# A nanobody against a Clostridium perfringens head-tail connector protein

The surface this nanobody covers lies near the N-terminus of the head-tail connector protein from Clostridium perfringens. It spans helices and loops, mixing hydrophobic side chains with many acidic ones. Every structure and every statement about binding here is a computational prediction, not a measurement.

Target sequence: MKVSSIDVPFVAQYLNLIIEEDEEYEEEMSMLEVELEAYISAAKSYLINYSGLTEEQIDEMEFMVFPTLLLIADMYENKSMEGFKHHNRTFDSFVRQAKEFVF

Starting nanobody: QVQLVESGGGSVQAGGSLRLSCAASGSTSSLKVRGWFRQAPGKEREGVAALYLGSGNAYYADSVKGRFTVSLDNAKNTVYLQMNSLKPEDTALYYCAASERALILYNEPRDYKYWGQGTQVTVSA

Predicted structure:
């Protein structure tokens, strides 16, 4: 899987979210979908800006899916699109490794 | 306010190939998922494949993985199901479906709002 292929259903499964199918929950599910789309977009932008890599370069390294999911999980838990509030050694290690493959 | 029309069904010998088409018209810019379902006589409708239009991700039932491929032609607003290495158990009425929502179960019929009329696929031994 590539970073560019991360989508709402995949993230919902990764976060172990319950998908409610009844009409009663339609509005809540629609809002959750919009929320997840925002986190996916924000995490991708954060990764690009932090790493200095392009989307194409990141997509060539499938292991970059993991740091992207770490970002999404953090954003979901904190209800914030600002990225990590504190140093994340695991995330930094993945970015450093990616730069070694490119540069 | 979306209409879906399937085509490309027919009869084929086992091991053969068919390509189904699903043309969409109307307010199609709102669609986020395009799916394929099938129903054999006396069986429940089952999910076959789905294409998430935003990411380009495709999802397949285990029974068709490696044999079927879903794709999109944006210019024609048409989704295709390429079916290779067909087996008699693939015989069914094939439906295309569409959802305006991305947070769905790809193989759950209740999650799809728009449906085609179906096209018959028959695979002889």
């Amino acid at each position: 899987m590539k970073v560019s292929s991360i989508d709402v259903p995949f993230v919902a499964q990764y976060l172990n979210l319950i998908i409610e199918e009844d009409e009663e929950y339609e509005e809540e599910m629609s809002m959750l979908e919009v929320e997840l789309e925002a986190y996916i977009s924000a995490a991708k932008s954060y990764l690009i800006n932090y790493s200095g890599l392009t989307e194409e370069q990141i997509d060539e390294m499938e292991f970059m899916v993991f740091p992207t999911l770490l970002l999404i999980a953090d954003m979901y838990e904190n209800k914030s699109m600002e990225g990590f509030k504190h140093h994340n050694r695991t995330f930094d290690s993945f970015v450093r490794q990616a730069k070694e493959f490119v540069f | 306010q979306v209409q879906l029309v399937e085509s490309g069904g027919g009869s084929v010998q086992a091991g053969g190939s068919l390509r189904l088409s699903c043309a969409a018209s109307g307010s199609t810019s709102s669609l986020k998922v395009r799916g394929w379902f099938r129903q054999a006589p006396g069986k429940e409708r089952e999910g076959v494949a789905a294409l998430y239009l935003g990411s380009g991700n495709a999802y397949y039932a285990d029974s068709v993985k490696g044999r079927f491929t879903v794709s999109l032609d944006n210019a024609k607003n048409t989704v295709y199901l390429q079916m290779n290495s067909l087996k008699p158990e693939d015989t069914a009425l094939y439906y295309c479906a569409a959802s305006e929502r991305a947070l769905i179960l790809y193989n759950e019929p209740r999650d799809y709002k728009y449906w085609g009329q179906g096209t018959q696929v028959t695979v002889s031994a």

Residues are numbered sequentially along each chain, without an antibody numbering scheme. Each candidate is built on and compared with the template, the best design so far. Its edits are carried forward only where the solution says so.

## CDR3 and the helix around target E33

Problem. Weaker or stronger: the binder with A102->L?

Solution. Much weaker, by prediction. In the template, the backbone of CDR3 residue A102 hydrogen-bonds to target E33. With leucine, no reliable binding pose emerges. A backbone bond requires a close approach, which the larger side chain may obstruct.

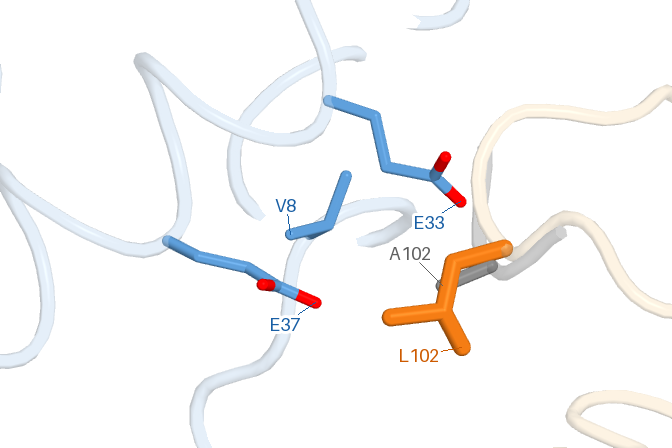
A102->L near target V8, E33 and E37, with the old side chain in gray, the new one in orange and target residues in blue. The close-ups each come from a single predicted structure, whose polar contacts are dashed; a bond that most other predictions lack is treated as absent in the text.

Problem. Where does Y59->L/L103->I/R110->L stand relative to the template?

Solution. Far behind in predicted binding, with no dependable pose. Binder L103 in CDR3 normally packs against target V8, I19, L32 and E33, and its backbone bonds to E33. Y59 in CDR2 only grazes target D7, P9 and F10, as R110 in CDR3 does E21 and D22. Disturbing L103 is a plausible cause, but the edits cannot be separated here.

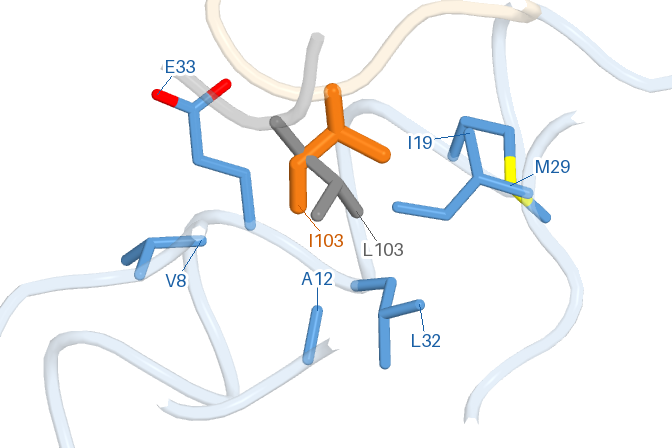
L103->I among target V8, A12, I19, M29, L32 and E33.

Problem. Would Y52->P/Y59->S/L103->Y hurt how this binder sticks to the target?

Solution. Yes, it is predicted to hurt badly, and the binder's placement becomes uncertain. Tyrosine may be too bulky for the hydrophobic patch that holds L103. Proline could also distort CDR2, where Y52 lightly touches target D7, and serine removes the ring of Y59. Any of these could contribute.

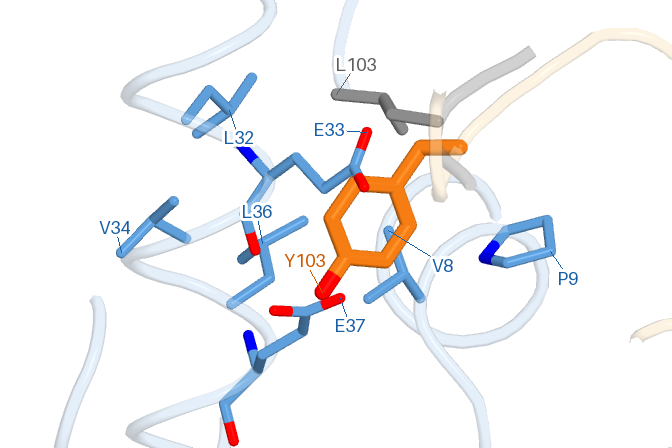
L103->Y laid onto the template's pose, near target V8, L32, E33 and L36.

Problem. Is the binder with S55->D/R101->I/L103->M weaker or stronger?

Solution. Much weaker in the model, which finds no convincing pose. Binder S55 in CDR2 packs against target S5 and D7 and hydrogen-bonds to D7, so aspartate would bring like charges together. The candidate also removes a positive charge from CDR3 and trades the well-packed L103 for a more flexible side chain. The blame cannot be divided.

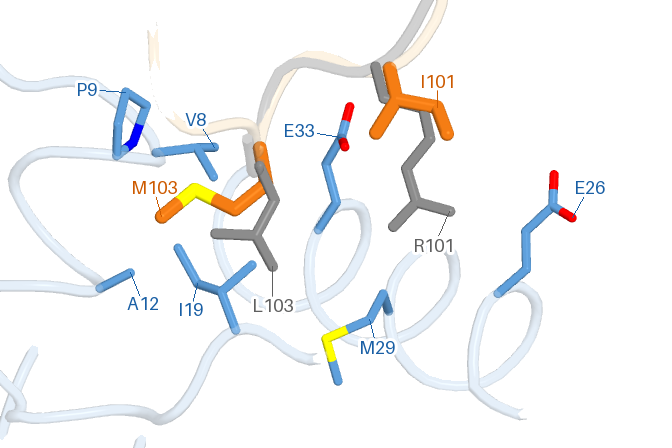
L103->M and R101->I laid onto the template's pose, near target V8, I19, E26, M29 and E33.

Problem. How does R101->N compare with the template?

Solution. It falls far behind in predicted binding and has no settled pose. Binder R101 only brushes target E26, M29, S30 and E33, so direct contacts explain little. Its positive charge probably complements those glutamates, an attraction that neutral asparagine cannot supply.

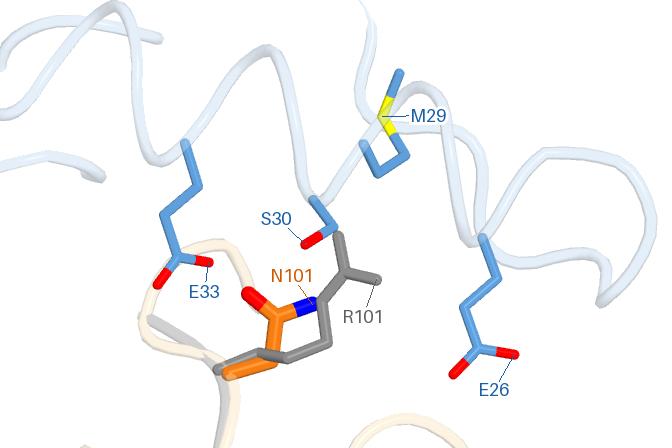
R101->N laid onto the template's pose, near target E26, M29, S30 and E33.

Problem. Would R101->Y/A102->L/R110->N hurt binding?

Solution. Yes, a large loss is predicted, without a trustworthy pose. A102->L already does comparable damage alone. Removing two arginines from beside acidic target residues may add to it, but this candidate cannot show that.

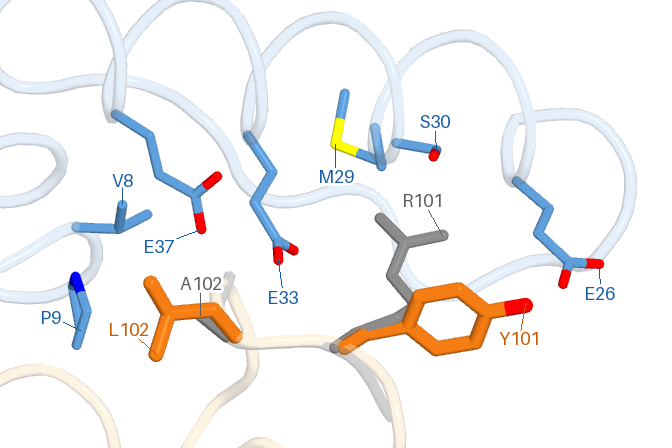
A102->L and R101->Y laid onto the template's pose, near target V8, E26, E33 and E37.

## Around target D7, the hydrophobic patch and E21

Problem. Weaker or stronger: the binder with Y59->H?

Solution. Weaker, by prediction, and the pose is no longer secure. Histidine offers a smaller, more polar ring where binder Y59 skims target D7, P9 and F10. Such faint contacts do not explain the loss.

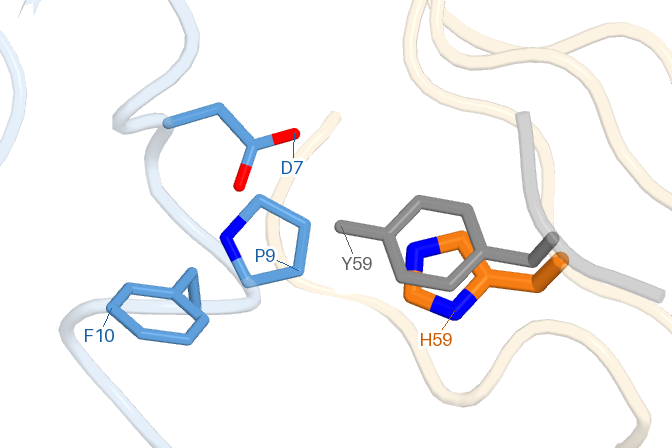
Y59->H near target D7, P9 and F10.

Problem. Where does L103->I alone stand relative to the template?

Solution. Far behind in computed binding, with no reliable placement. Isoleucine has leucine's size and hydrophobicity but branches closer to the backbone. That may spoil both the packing against target V8, I19 and L32 and the backbone bond to E33. Shape appears to matter here, and this edit could by itself account for the earlier loss with Y59->L/L103->I/R110->L.

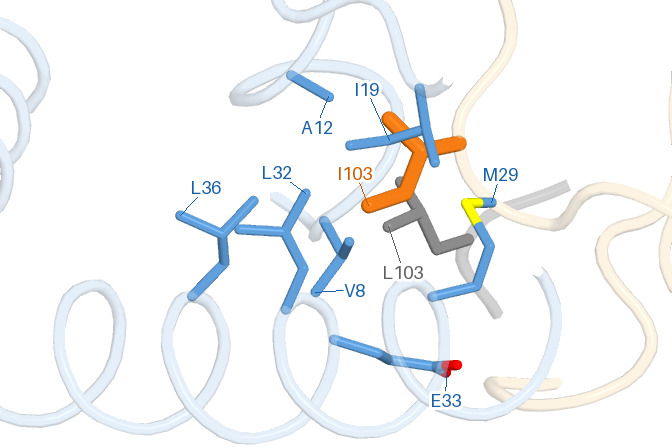
L103->I among target V8, I19, L32, E33 and L36.

Problem. Would S55->R hurt how the binder sticks?

Solution. Yes, it is predicted to hurt greatly, leaving the pose unresolved. Arginine might seem a natural partner for target D7, but binder S55 already hydrogen-bonds to it while nestling against S5. The spot probably needs a short, neutral side chain more than an opposite charge.

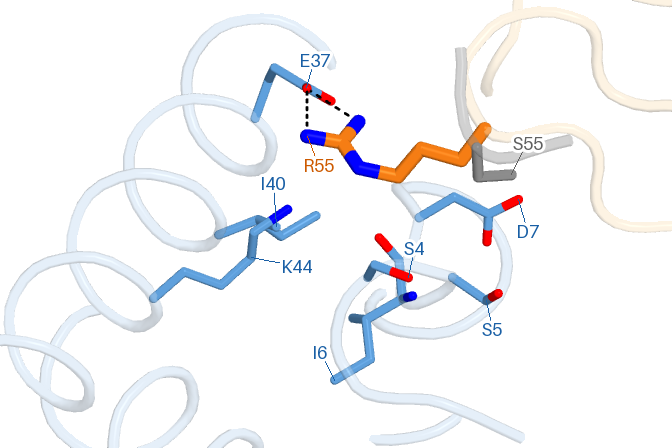
S55->R near target S4, S5, D7 and E37.

Problem. Is the binder with K32->S/R101->I/D111->N weaker or stronger?

Solution. Much weaker in the prediction, with no credible pose. Binder K32 in CDR1 forms salt bridges with target E33 and E37, which serine cannot replace, and R101 loses its charge too. Neutralizing D111 in CDR3 should ease repulsion from target E21, but any such benefit is outweighed.

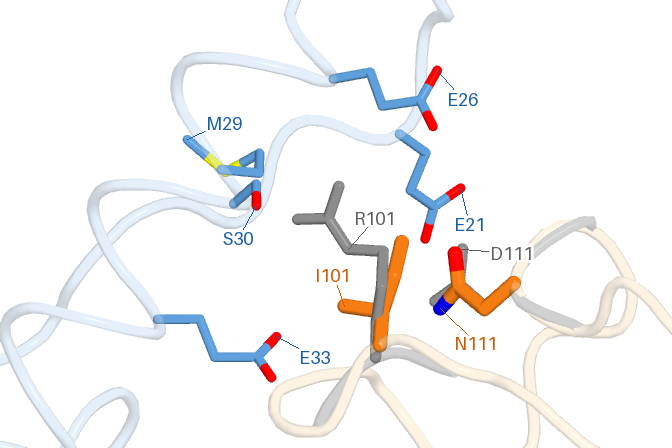
R101->I and D111->N laid onto the template's pose, near target E21, E26 and E33.

Problem. Where does R101->T/E108->R/D111->N stand against the template?

Solution. Behind in predicted binding, and its pose is uncertain. Binder E108 in CDR3 packs against target E21, and both it and D111 hold a negative charge close to that glutamate. Removing these charges looks helpful, but the loss of R101, costly when tested alone, may override it.

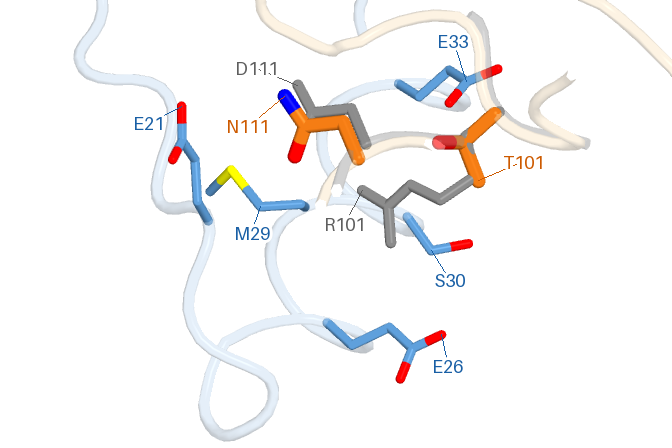
R101->T and D111->N near target E21, E26, M29 and E33.

Problem. Would Y59->G hurt binding?

Solution. No, the prediction shows no real effect, and the template stays. Glycine makes no lasting contact with the target, and elsewhere binder E108 stops packing against target E21. The tyrosine's light contacts thus seem dispensable in this template, which leaves the histidine result unexplained.

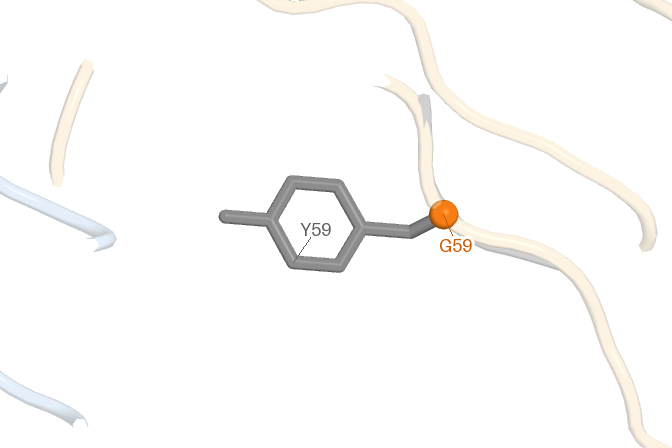
Y59->G with the old binder laid onto the new pose and no target residue close enough to draw.

Problem. Weaker or stronger: the binder with Y52->R?

Solution. Much weaker, as modelled, with no well-defined pose. Binder Y52 makes only glancing contact with target D7, so contacts offer little explanation. Its ring may help support CDR2. Again, a positive charge near D7 is not enough.

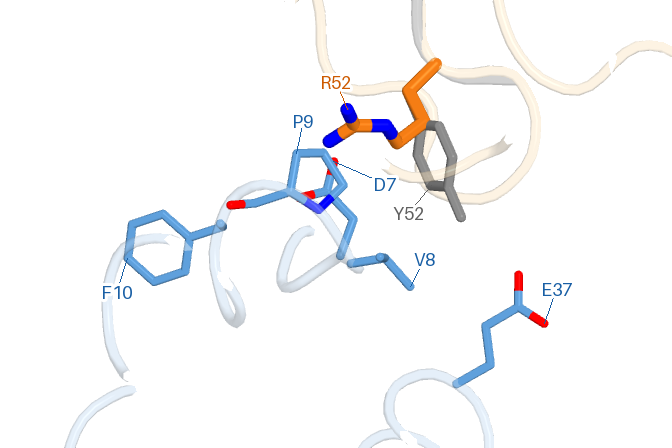
Y52->R laid onto the template's pose, near target D7, V8, P9 and F10.

## The loop at target I19 to E23 and the rest of the rim

Problem. Where does L105->N stand relative to the template?

Solution. Ahead in predicted binding, and it becomes the new template. Binder L105 in CDR3 rests against target E21, a hydrophobic side chain beside a charged one. Asparagine hydrogen-bonds to E21 and packs against I19. A neutral hydrogen-bond donor seems to suit this acidic loop better.

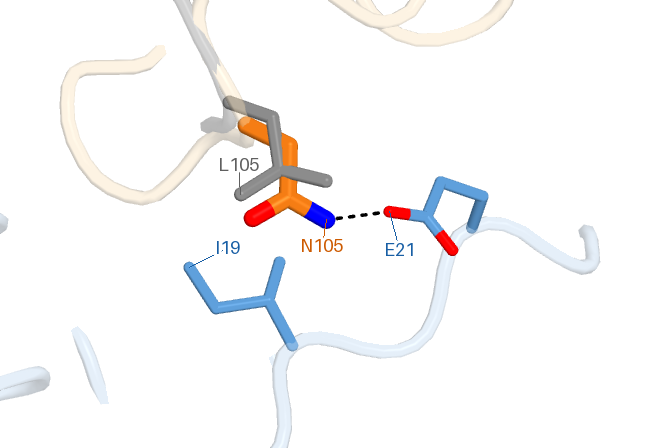
L105->N beside target I19 and E21.

Problem. Would N57->S/Y59->E/D111->G hurt how the binder sticks?

Solution. Yes, it is predicted to hurt. Binder N57 in CDR2 hydrogen-bonds to target D7 and the backbone of S5, whereas the shorter serine only grazes D7. E59 finds no stable partner, and G111 hardly reaches target E21. Binder R101 gains a bond to the backbone of target E20, and N105 adds packing and a backbone bond with E21. These gains apparently fail to offset the CDR2 changes, though no edit is isolated.

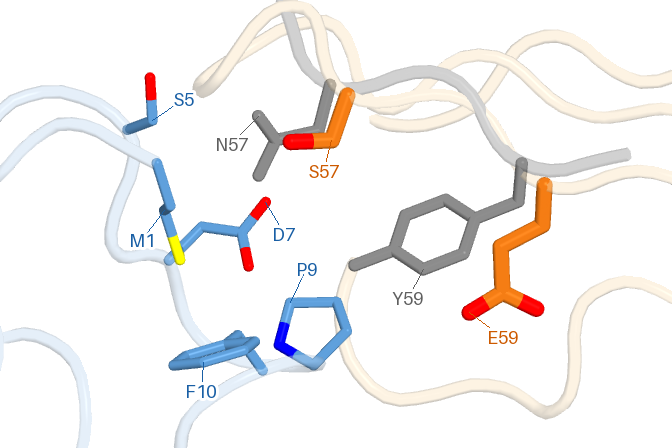
N57->S and Y59->E near target S5, D7, P9 and F10.

Problem. Is the binder with K32->Y/Y59->K/N105->I weaker or stronger?

Solution. Much weaker, by prediction, and it cannot be placed with confidence. In this template, binder K32 forms a salt bridge with target E33 and N105 hydrogen-bonds to E21. Tyrosine cannot supply that charge, nor isoleucine that side-chain bond. Both losses are plausible causes, and the role of K59 is unknown.

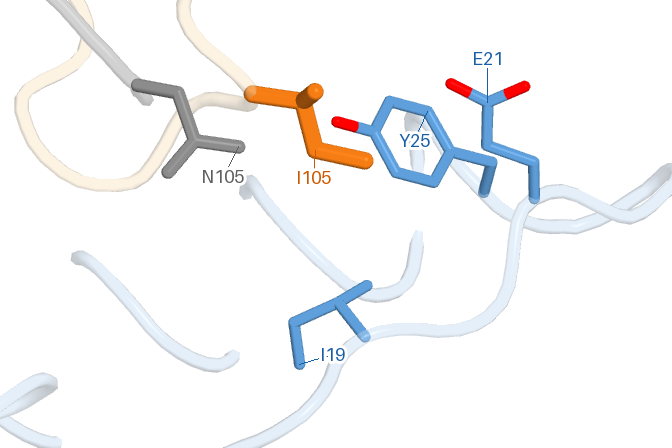
N105->I near target I19, E21 and Y25.

Problem. How does N57->K compare with the template?

Solution. It is far behind in predicted binding and lacks a dependable pose. The compact amide of binder N57 engages both target D7 and the S5 backbone. Lysine is longer and more flexible, and probably cannot reproduce that geometry despite its favorable charge.

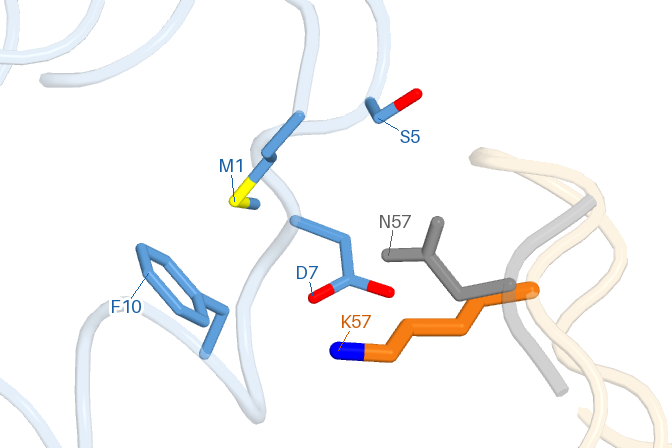
N57->K near target M1, S5, D7 and F10.

Problem. Would G54->R/I104->L/D111->Y hurt binding?

Solution. No, it is predicted to help a great deal, and all three edits enter the template. In CDR3, I104 only brushes target I19, but L104 packs against V8, I19, L32 and E33 and bonds to E33 through its backbone. These are the contacts L103 made at the start, which suggests that the loop shifts by one residue. Binder L103 loses its packing on V8, and A102 and K32 give up their links to E33.

Y111 replaces a negative charge near target E21 with a ring that packs against E26. In CDR2, where G54 had no lasting contact, R54 just reaches target S4. Binder N57 now also packs against D7, while Y59 hydrogen-bonds to D7 and packs against P9. The gain belongs to the edits as a set, since none is tested alone.

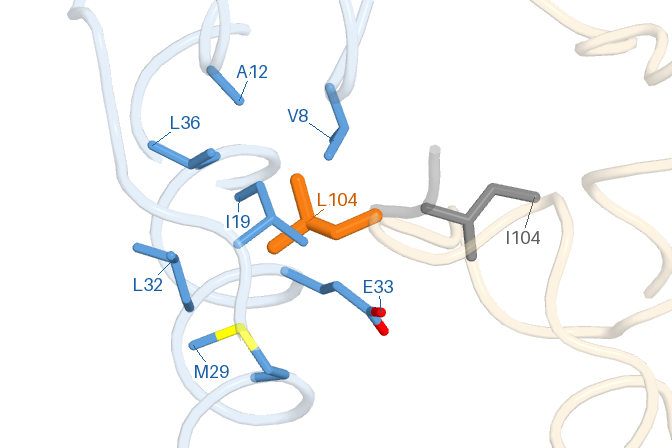
I104->L among target V8, A12, I19, M29, L32, E33 and L36.

Problem. Weaker or stronger: the binder with T28->I?

Solution. Neither, by prediction, so the edit is not kept. This CDR1 position makes no consistent contact with the target as threonine or isoleucine, leaving the added hydrophobicity without a partner.

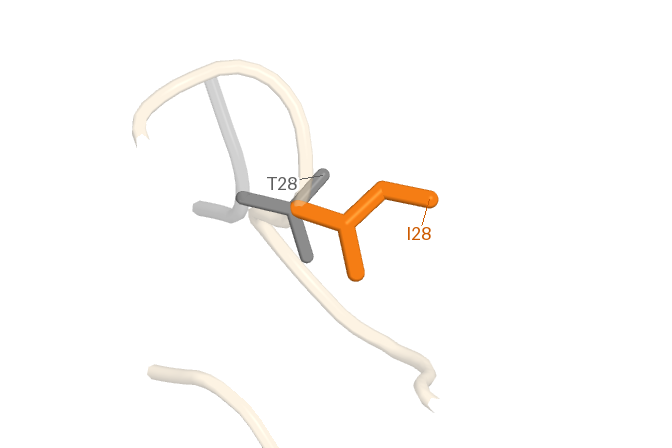
T28->I, with no target residue close enough to draw.

## What this target wants from a binder

The best design carries G54->R/I104->L/L105->N/D111->Y. It is predicted to bind far better than the start, with a confidently modelled interface.

Final nanobody: QVQLVESGGGSVQAGGSLRLSCAASGSTSSLKVRGWFRQAPGKEREGVAALYLRSGNAYYADSVKGRFTVSLDNAKNTVYLQMNSLKPEDTALYYCAASERALLNYNEPRYYKYWGQGTQVTVSA

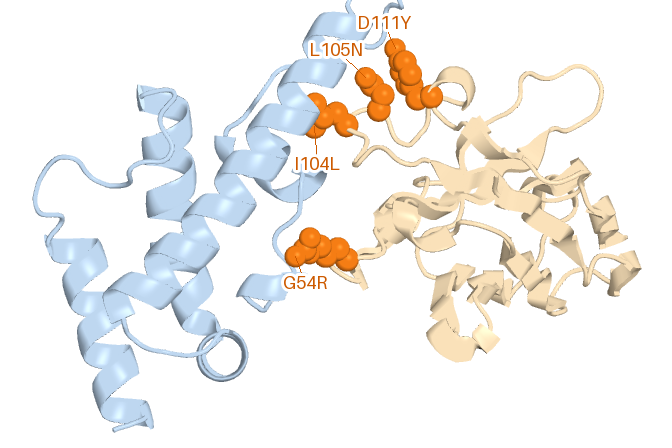
The final complex, with the target in pale blue, the binder in pale orange and side chains that differ from the start as orange spheres.

The predictions favor a CDR3 leucine against target V8, I19 and L32, with its backbone bonded to E33. L104 fills that role in the final design, and the small A102 packs against target V8 and E37. Positive residues flank this core: binder K32 pairs with target E37, and R101 with E33.

At target S5 and D7, the predictions favor short, neutral hydrogen-bonding side chains, binder S55 and N57. Binder Y52, Y59 and Y106 pack against target P9, and Y59 also bonds to D7. Along the acidic loop, polar partners are preferred: binder N105 and R110 bond to the backbones of target E20 and E21, respectively, while the ring of Y111 rests on E26 nearby.

The predictions argue against adding bulk at binder position 102, swapping the core leucine even for isoleucine, or removing the charge of R101. They also disfavor long basic side chains at 52, 55 and 57: acidic as this surface is, a positive charge seems to help only where it fits.